# Mutations in a minibinder designed against methylglyoxal synthase

The target was methylglyoxal synthase.

Target sequence: MAVKSVALVAHDNKKKELVDWVADNRTRFAPLKLYATGTTGRLLRDNLERNDIHCLLSGPLGGDQQIGAKIAEGEIDLLVFFWDPLEPQPHDPDIKALLRIAALWNIPVACNRATAEFILTSAYMTDDRHQPKKPDFSDYTGRSVSA

Starting binder sequence: QSIAERLRRIMEEVEEIILNLGTIAYNVLKQGNDSPEAKRIARSIYRIVRPLERILRRILRLYNRAARLEQ

This is the structural model for those sequences.
């Protein structure tokens, strides 16, 4: 399955790096549905001159929970989360919670620019035959789960 | 206007302040080309933003309590 939608998240000290990186790669992002939270969403709309960016709630109002839900619902195919390991802040989006959901639903994750660049330039970004395996919860629910 | 609706409007105003400060921090860094002085200013802005984020979450809790009271 080709990547159609990307969530873009950054801690405060990484927001400029993320926004600049996306803007530097605007042609690769042009066909993608973009989700972002709070300030990052506003900055991306302005810098890309795109009004179609899905600006989710700010972190204090639940923006990171919205991202997690969309990953679990199959609405986000790639998570780019530039987190700050050197200056953790209270109320920063919880990297562990988002990484756990992304791992569970087997979507690609980039936690820094280097990894994001490998993923963004991968042939798998546009290869409809590439279909990462999704979890099957039928054993937990006692019911069949259709794919 | 209900109490919950008035609290929601206050939440929106506080969130707008937070978003504007974040935008200023970005512009300071961009205009200053990530100089040490620009970084000091951006850090100072984030130090203002974080208490506002805590206040915003407290207002959200009040909004939820007010909404339940008015049911």
């Amino acid at each position: 399955m080709a990547v159609k939608s990307v969530a873009l998240v950054a801690h405060d000290n990484k927001k400029k790096e993320l926004v600049d990186w996306v803007a530097d790669n605007r042609t690769r992002f042009a066909p993608l549905k973009l989700y972002a939270t709070g300030t990052t969403g506003r900055l991306l709309r302005d810098n890309l001159e795109r009004n179609d960016i899905h600006c989710l709630l700010s972190g204090p109002l639940g923006g990171d929970q919205q991202i997690g839900a969309k990953i679990a619902e199959g609405e986000i195919d790639l998570l780019v989360f530039f987190w700050d390991p050197l200056e953790p802040q209270p109320h920063d989006p919880d990297i562990k919670a988002l990484l756990r959901i992304a791992a569970l639903w087997n979507i690609p994750v980039a936690c820094n620019r280097a990894t994001a660049e490998f993923i963004l330039t991968s042939a798998y970004m546009t290869d409809d035959r590439h279909q990462p395996k999704k979890p099957d919860f039928s054993d937990y629910t006692g019911r069949s789960v259709s794919a | 206007q209900s109490i919950a609706e008035r609290l929601r409007r206050i939440m929106e105003e506080v969130e707008e302040i937070i978003l504007n400060l974040g935008t200023i921090a970005y512009n300071v860094l961009k205009q200053g080309n990530d100089s040490p002085e620009a970084k000091r200013i951006a850090r100072s802005i984030y130090r203002i933003v974080r208490p506002l984020e805590r206040i915003l979450r407290r207002i959200l809790r009040l909004y939820n309590r007010a909404a339940r009271l008015e049911q």

Every structure and binding effect described here was predicted by computation, not measured.

## p.Leu19Phe/p.Tyr26His/p.Tyr46Val

The first design carried p.Leu19Phe/p.Tyr26His/p.Tyr46Val, and predicted binding worsened greatly. In the starting binder, Leu19 lay against target Gly38, Thr39 and Arg42, and Tyr46 hydrogen-bonded to the backbone of target Asp12. Binder Tyr26 covered target Lys16, Val19 and Leu43 while hydrogen-bonding to Asp20 and Asn47. The variant could not be placed reliably, leaving the cause unresolved, and the starting binder remained the current lead.

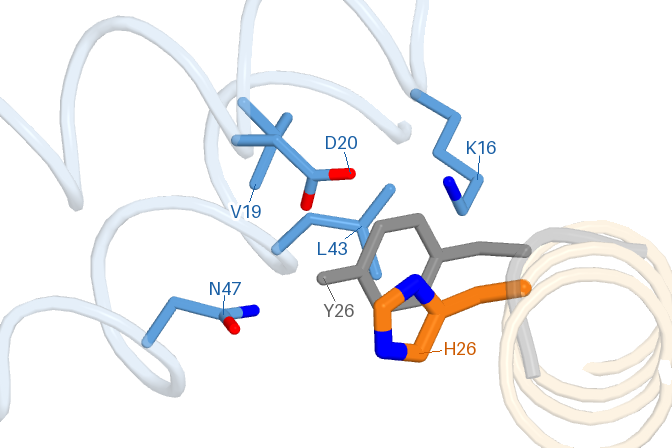
p.Tyr26His overlaid on the starting pose near target Lys16, Asp20 and Asn47, with the old side chain gray, the new one orange and target residues blue. In every panel, a dashed line is a polar contact in that particular model; some don't hold up in repeat predictions, and the text doesn't count them.

## p.Leu19His/p.Gly22Glu/p.Thr23Ile

With p.Leu19His/p.Gly22Glu/p.Thr23Ile, affinity was predicted to increase. Binder His19 kept the leucine's contacts and added a hydrogen bond to target Thr39. Where glycine had only grazed Thr39, binder Glu22 hydrogen-bonded to it and formed a salt bridge with target Lys15, despite the nearby negative charge of Asp12. Binder residue 23 shifted from target Leu43 to Thr39. The new polar contacts may have outweighed hydrogen bonds lost elsewhere, although no mutation was isolated. This design became the current lead.

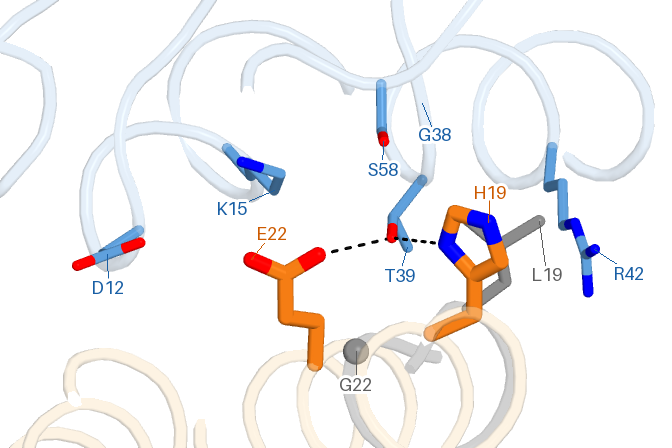
p.Leu19His/p.Gly22Glu beside target Asp12, Lys15, Thr39 and Arg42.

## p.Leu29Trp

The binder was changed by p.Leu29Trp, and modelled binding was impaired. Tryptophan retained the leucine's contact with target Lys16 and also reached Asn13, while binder Lys30 gained a hydrogen bond to target Asn47. These added contacts did not explain the decline, and leucine was kept.

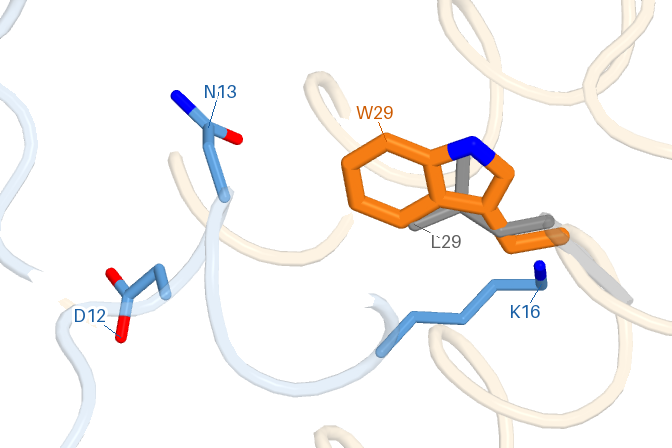
p.Leu29Trp with target Asp12, Asn13 and Lys16.

## p.Glu53Asp

For p.Glu53Asp, predicted binding held about level with the current lead. Both acids, on the binder's second helix, rested against target Pro60, suggesting that this contact tolerated a shorter side chain. The mutation was not adopted.

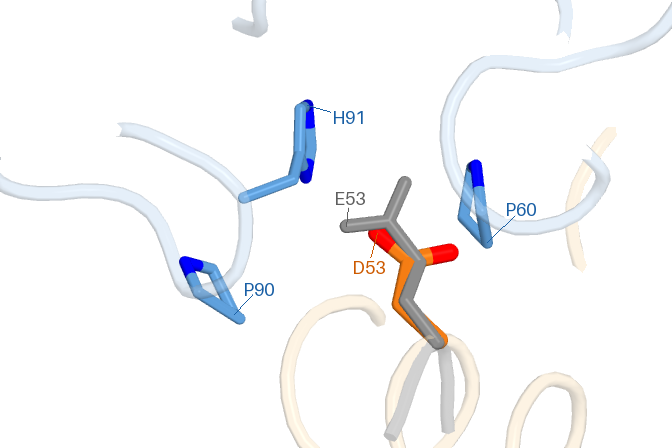
p.Glu53Asp near target Pro60, Pro90 and His91.

## p.Tyr26Ile/p.Leu29Gln/p.Arg57Gln

Given p.Tyr26Ile/p.Leu29Gln/p.Arg57Gln, affinity was expected to fall sharply. In the current lead, Tyr26 and Leu29 both met target Lys16, while Arg57 touched target Pro60 and paired with Asp94. No dependable arrangement emerged for the variant, which was discarded. Removing an aromatic ring, a nonpolar side chain and a charge together may have loosened both helices' hold.

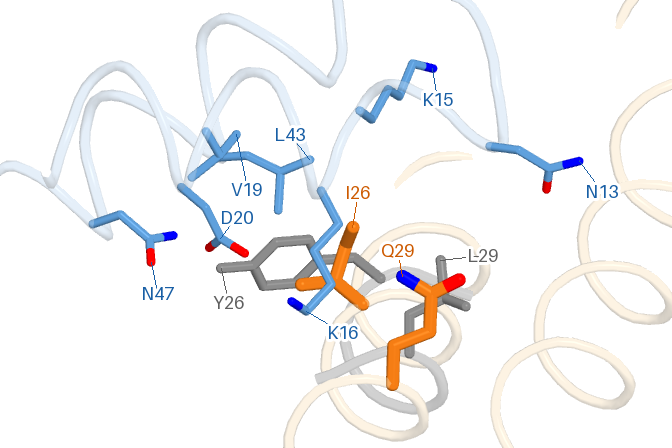
p.Tyr26Ile/p.Leu29Gln with target Lys16, Val19, Leu43 and Asn47.

## p.Glu53Leu/p.Arg57Tyr

Introducing p.Glu53Leu/p.Arg57Tyr led to a severe impairment of predicted binding. Both original binder residues bordered target Pro60, and tyrosine could not reproduce the arginine's salt bridge to target Asp94. The variant's position was too uncertain to show what the uncharged replacements did, and neither was kept.

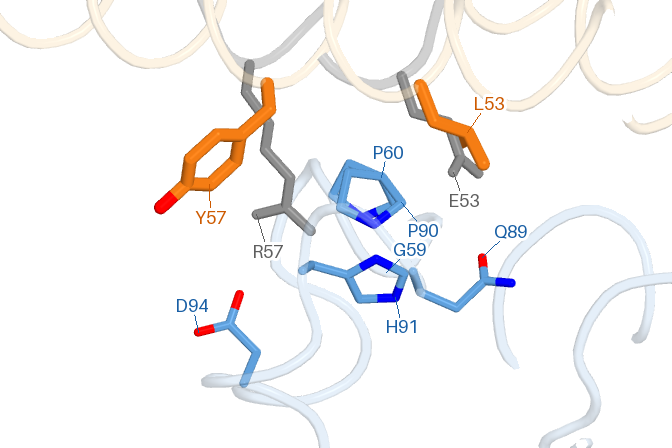
p.Glu53Leu/p.Arg57Tyr around target Pro60, His91 and Asp94.

## p.Glu15Ile/p.Lys30Glu/p.Arg50Tyr

The computed consequence of p.Glu15Ile/p.Lys30Glu/p.Arg50Tyr was much weaker binding. In the current lead, Glu15 hydrogen-bonded to target Ser58, Lys30 lay beside target Lys16, and Arg50 formed a salt bridge with target Glu87. The mutations removed or reversed each of these binder charges, but without a trustworthy model of the complex their effects could not be traced. The design was dropped.

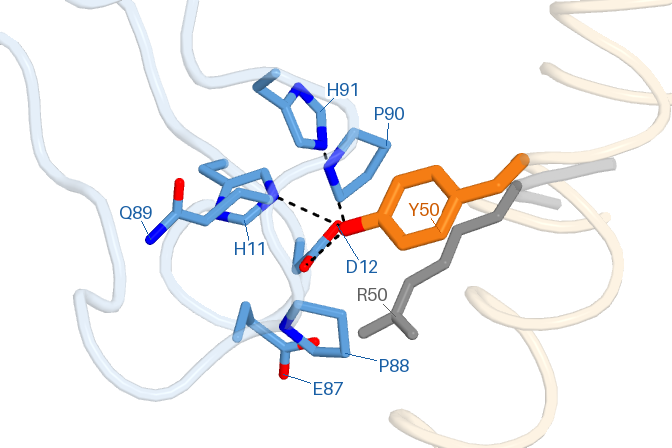
p.Arg50Tyr near target Asp12, Glu87 and Pro90.

## p.Leu56Phe/p.Arg57Gln

With p.Leu56Phe/p.Arg57Gln, affinity was predicted to decrease. Binder Leu56 had touched both target Pro60 and Leu61, whereas phenylalanine reached only Leu61. Binder Gln57 stayed against Pro60 but lacked the salt bridge to target Asp94. On the binder's first helix, Glu15 lost contact with target Leu61 and Glu22 lost its pairing with target Lys15, so the bulkier ring may have shifted the fit. Neither mutation was retained.

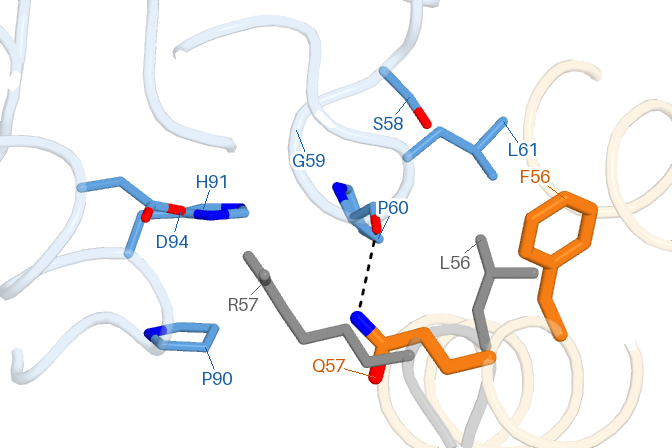
p.Leu56Phe/p.Arg57Gln with target Pro60, Leu61 and Asp94.

## p.Glu22Gln/p.Arg50Gln

The binder received p.Glu22Gln/p.Arg50Gln, with essentially no net effect on modelled binding. Binder Gln22 gave up the salt bridge to target Lys15, but kept its hydrogen bond to Thr39 and added one to Asp12, previously a like-charged neighbour. Binder Gln50 lost the pairing with target Glu87. Relief of repulsion may have offset the lost salt bridges. The current lead was unchanged.

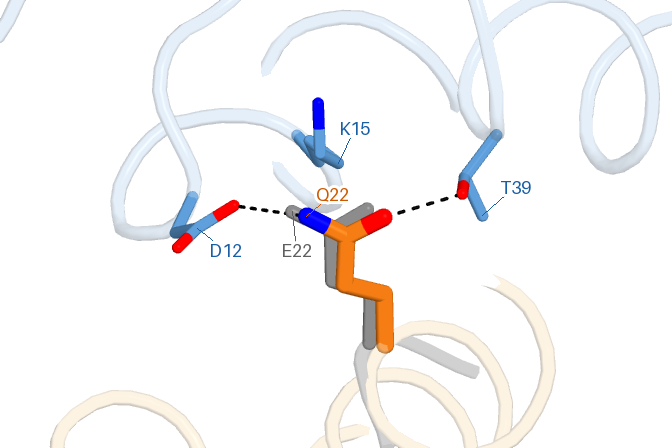
p.Glu22Gln beside target Asp12, Lys15 and Thr39.

## p.Glu22Met/p.Tyr26Ser/p.Arg50Tyr

For p.Glu22Met/p.Tyr26Ser/p.Arg50Tyr, predicted binding worsened greatly. The variant had no well-defined placement and was set aside. Chemically, binder Met22 could not replace the polar links to target Lys15 and Thr39, Ser26 was probably too small to cover target Val19 and Leu43, and Tyr50 offered no charge to target Glu87. Any of these could have contributed.

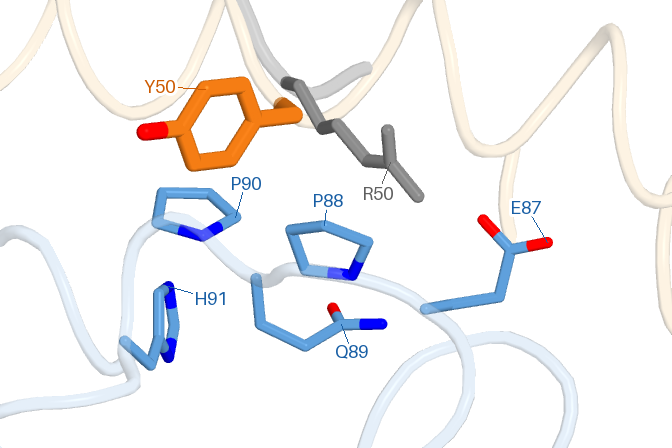
p.Arg50Tyr overlaid on the current lead's pose, near target Glu87, Pro90 and His91.

## p.Arg57Lys

After p.Arg57Lys, affinity was expected to stay about the same. Lysine preserved the binder's positive charge but only brushed target Pro60 and made no salt bridge with Asp94. That bridge therefore appeared dispensable, at least while the position stayed basic. Arginine was kept.

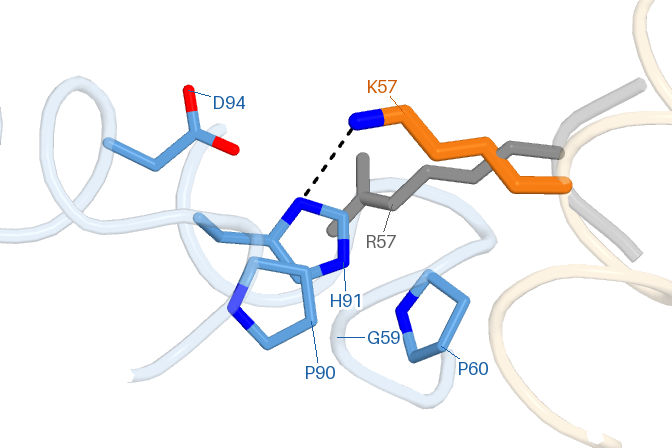
p.Arg57Lys near target Pro60, His91 and Asp94.

## p.Lys30Pro/p.Arg50Gln

The binder was altered by p.Lys30Pro/p.Arg50Gln, and weaker predicted binding followed. Binder Pro30 lost the lysine's contact with target Lys16, and the binder's loop residue Asp34 lost its salt bridge to the same partner. Binder Gln50 exchanged the pairing with target Glu87 for a hydrogen bond to Asp12. Because Gln50 had been tolerated alongside Gln22, distortion of the first helix by proline was the likelier, though unproven, cause. The design was not kept.

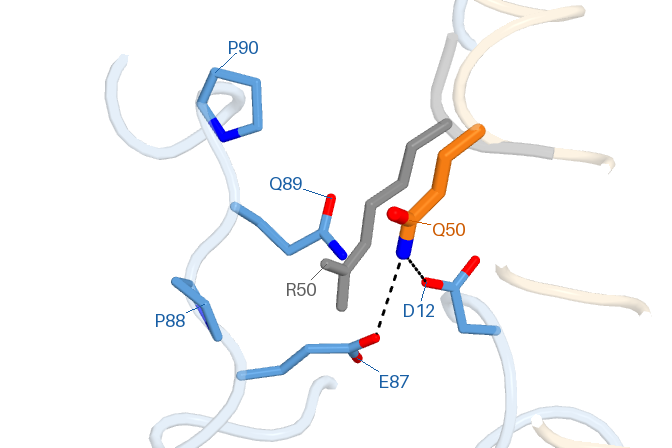
p.Arg50Gln with target Asp12, Glu87 and Pro90.

## p.His19Asp

The modelled consequence of p.His19Asp was poorer binding. Aspartate kept the hydrogen bond to target Thr39 and gained a salt bridge with Arg42, but lost the histidine's close fit against Gly38, Thr39 and Arg42. Covering this patch seemed to matter more than matching its charge, and the binder retained His19.

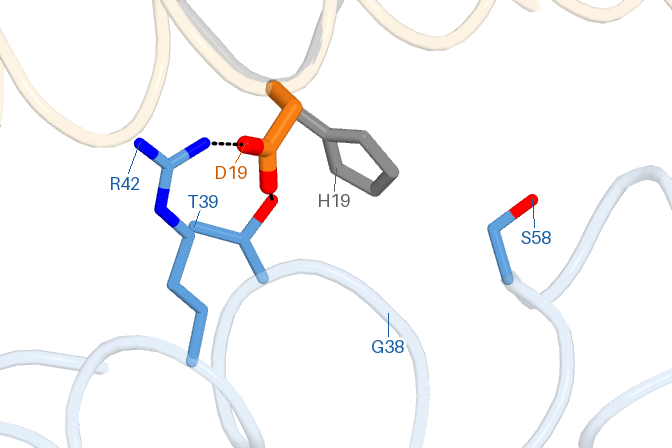
p.His19Asp beside target Gly38, Thr39 and Arg42.

## p.Glu15Asp

With p.Glu15Asp, affinity was predicted to rise. Both acids, on the binder's first helix, hydrogen-bonded to target Ser58 and touched Leu61, so the contacts did not account for the gain. The shorter side chain may have sacrificed less flexibility in making the same interactions. This design became the current lead.

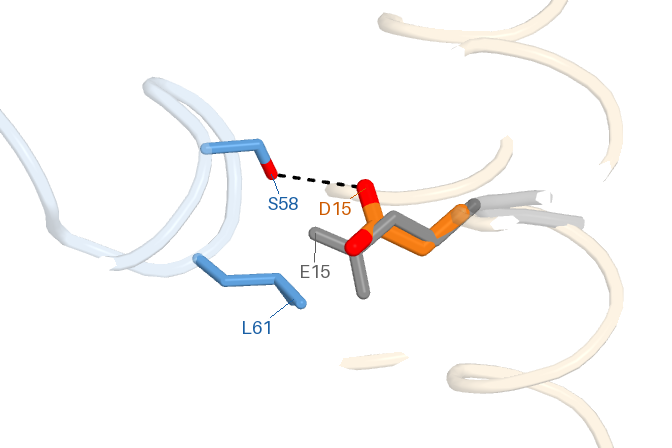
p.Glu15Asp with target Ser58 and Leu61.

## p.His19Leu/p.Glu22Ser

Changing the binder by p.His19Leu/p.Glu22Ser brought a large impairment of computed binding. Both new residues still touched target Thr39, but neither hydrogen-bonded to it. The salt bridges from binder Glu22 to target Lys15 and from binder Glu16 to target Arg42 also disappeared. The result supported a role for polar contacts around Thr39 without separating the mutations, and both were discarded.

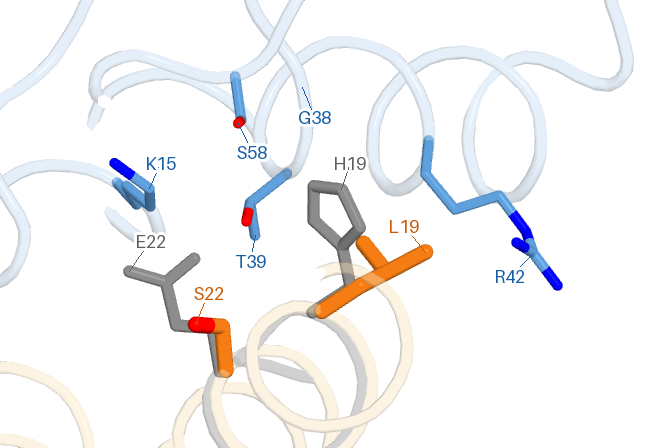
p.His19Leu/p.Glu22Ser near target Lys15, Thr39 and Arg42.

## p.Arg50Ala/p.Glu53Ile

For p.Arg50Ala/p.Glu53Ile, predicted binding worsened. In the current lead, Arg50 paired with both target Asp12 and Glu87, and alanine reached neither. Binder Ile53 kept contact with target Pro60, added His91 and removed a negative charge near Asp12. These changes apparently failed to compensate for the lost salt bridges, which included that from binder Glu22 to target Lys15. The current lead stood.

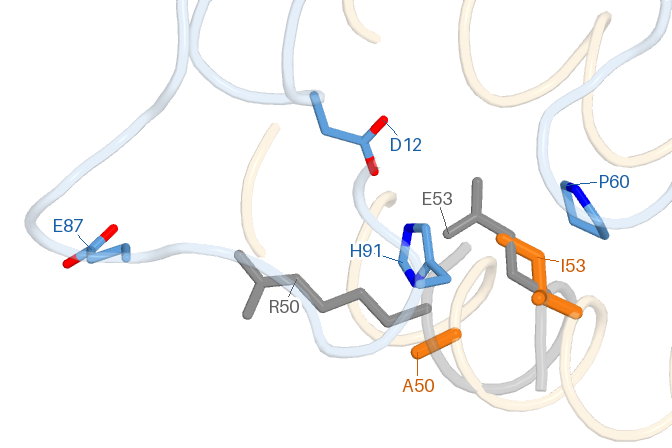
p.Arg50Ala/p.Glu53Ile with target Asp12, Pro60, Glu87 and His91.

## p.Tyr26Phe/p.Leu29Phe/p.Lys30Leu

Given p.Tyr26Phe/p.Leu29Phe/p.Lys30Leu, affinity was expected to drop steeply. Binder Phe26 still covered target Lys16, Val19 and Leu43 but, lacking a hydroxyl, could not hydrogen-bond to Asn47. Binder Phe29 maintained contact with target Lys16, and binder residue 30 remained peripheral. The missing hydroxyl or extra bulk at position 29 may have mattered, but these modest contact changes did not fully explain so large a decline. The design was dropped.

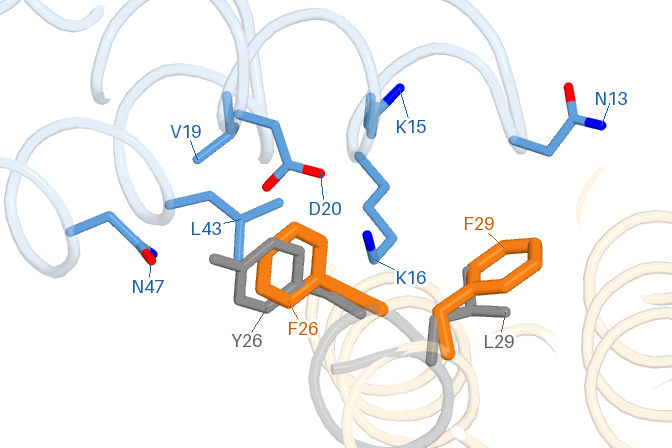
p.Tyr26Phe/p.Leu29Phe beside target Lys16, Val19, Leu43 and Asn47.

## p.Val14Leu/p.Tyr46Asn

The binder was changed by p.Val14Leu/p.Tyr46Asn, and predicted binding was enhanced. Binder residue 14 made no consistent target contact in either form. Binder Asn46 stayed against target Asp12 and replaced the tyrosine's hydrogen bond to that residue's backbone with one to target Asn13, while binder Glu22 lost its salt bridge to target Lys15. The gain could have reflected the compact amide's fit, leucine's greater helix propensity, or both. This design became the current lead.

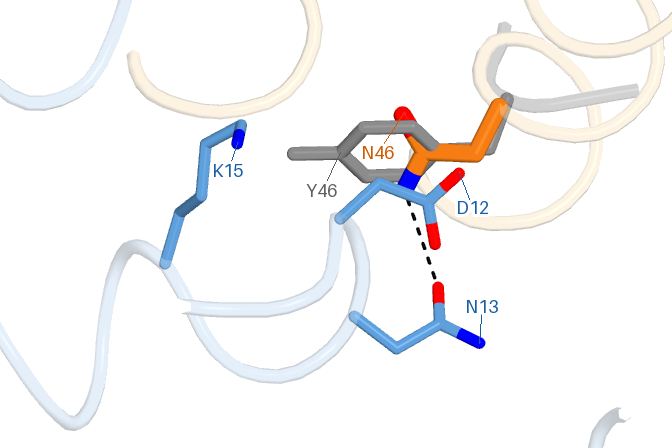
p.Tyr46Asn near target Asp12, Asn13 and Lys15.

## p.Glu16Gln/p.Glu22Tyr/p.Asn46Lys

The computed consequence of p.Glu16Gln/p.Glu22Tyr/p.Asn46Lys was far weaker binding. In the current lead, Glu16 paired with target Arg42, while Glu22 and Asn46 hydrogen-bonded to target Thr39 and Asn13, respectively. The variant's orientation remained uncertain. Disturbing these links while making the binder more positive near target Lys15 and Arg42 may have been responsible, and the mutations were not adopted.

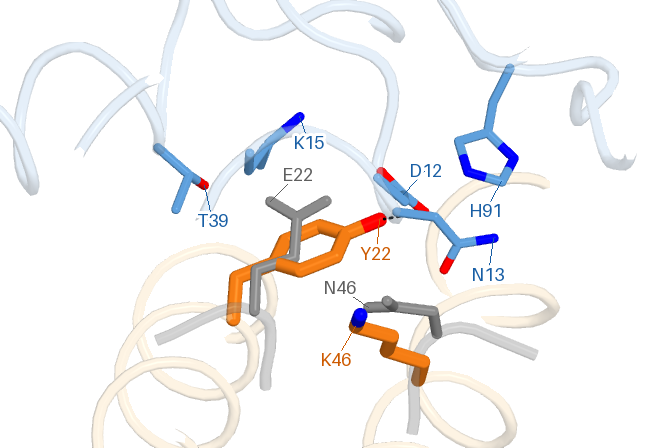
p.Glu22Tyr/p.Asn46Lys with target Asp12, Asn13, Lys15 and Thr39.

## The final design and the target's preferences

The best design overall carried p.Val14Leu/p.Glu15Asp/p.Leu19His/p.Gly22Glu/p.Thr23Ile/p.Tyr46Asn. Its interface was modelled with confidence, and its predicted binding was far better than that of the starting binder.

Final binder sequence: QSIAERLRRIMEELDEIIHNLEIIAYNVLKQGNDSPEAKRIARSINRIVRPLERILRRILRLYNRAARLEQ

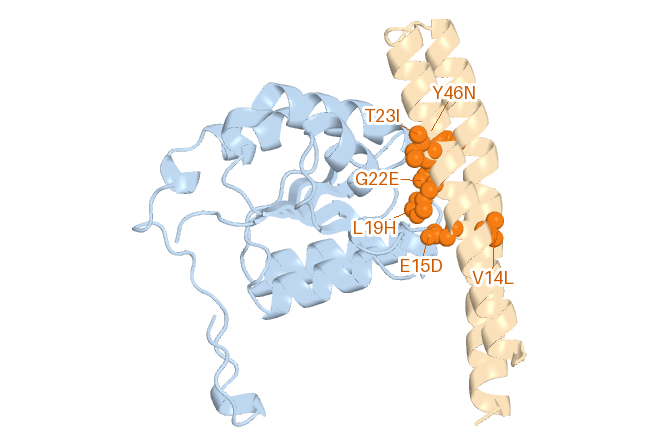
The final complex, with the target pale blue, the binder pale orange and side chains differing from the start as orange spheres.

On the binder's first helix, the predictions favored a short acid at position 15 for target Ser58 and Leu61, a histidine at 19 that both covered the surface and hydrogen-bonded to target Thr39, and another partner for Thr39 at 22, either glutamate or possibly glutamine. Binder Glu16 complemented target Arg42, while binder Tyr26, Leu29 and the loop's Asp34 surrounded target Lys16. Every design that replaced Tyr26 fared far worse, although each carried other mutations.

On the second helix, the predictions favored asparagine at 46 for target Asp12 and Asn13, introduced together with binder Leu14. Binder Arg47 and Arg50 paired with target Glu87, with Arg50 also reaching Asp12, and binder Glu53, Leu56 and Arg57 enclosed target Pro60. Aspartate at 53 and lysine at 57 were tolerated.

The predictions argued directly against tryptophan at binder position 29 and aspartate at 19. Evidence from combined mutations also counted against proline at 30, aromatic residues at 50, 56 or 57, and loss of the hydrogen bonds to target Thr39.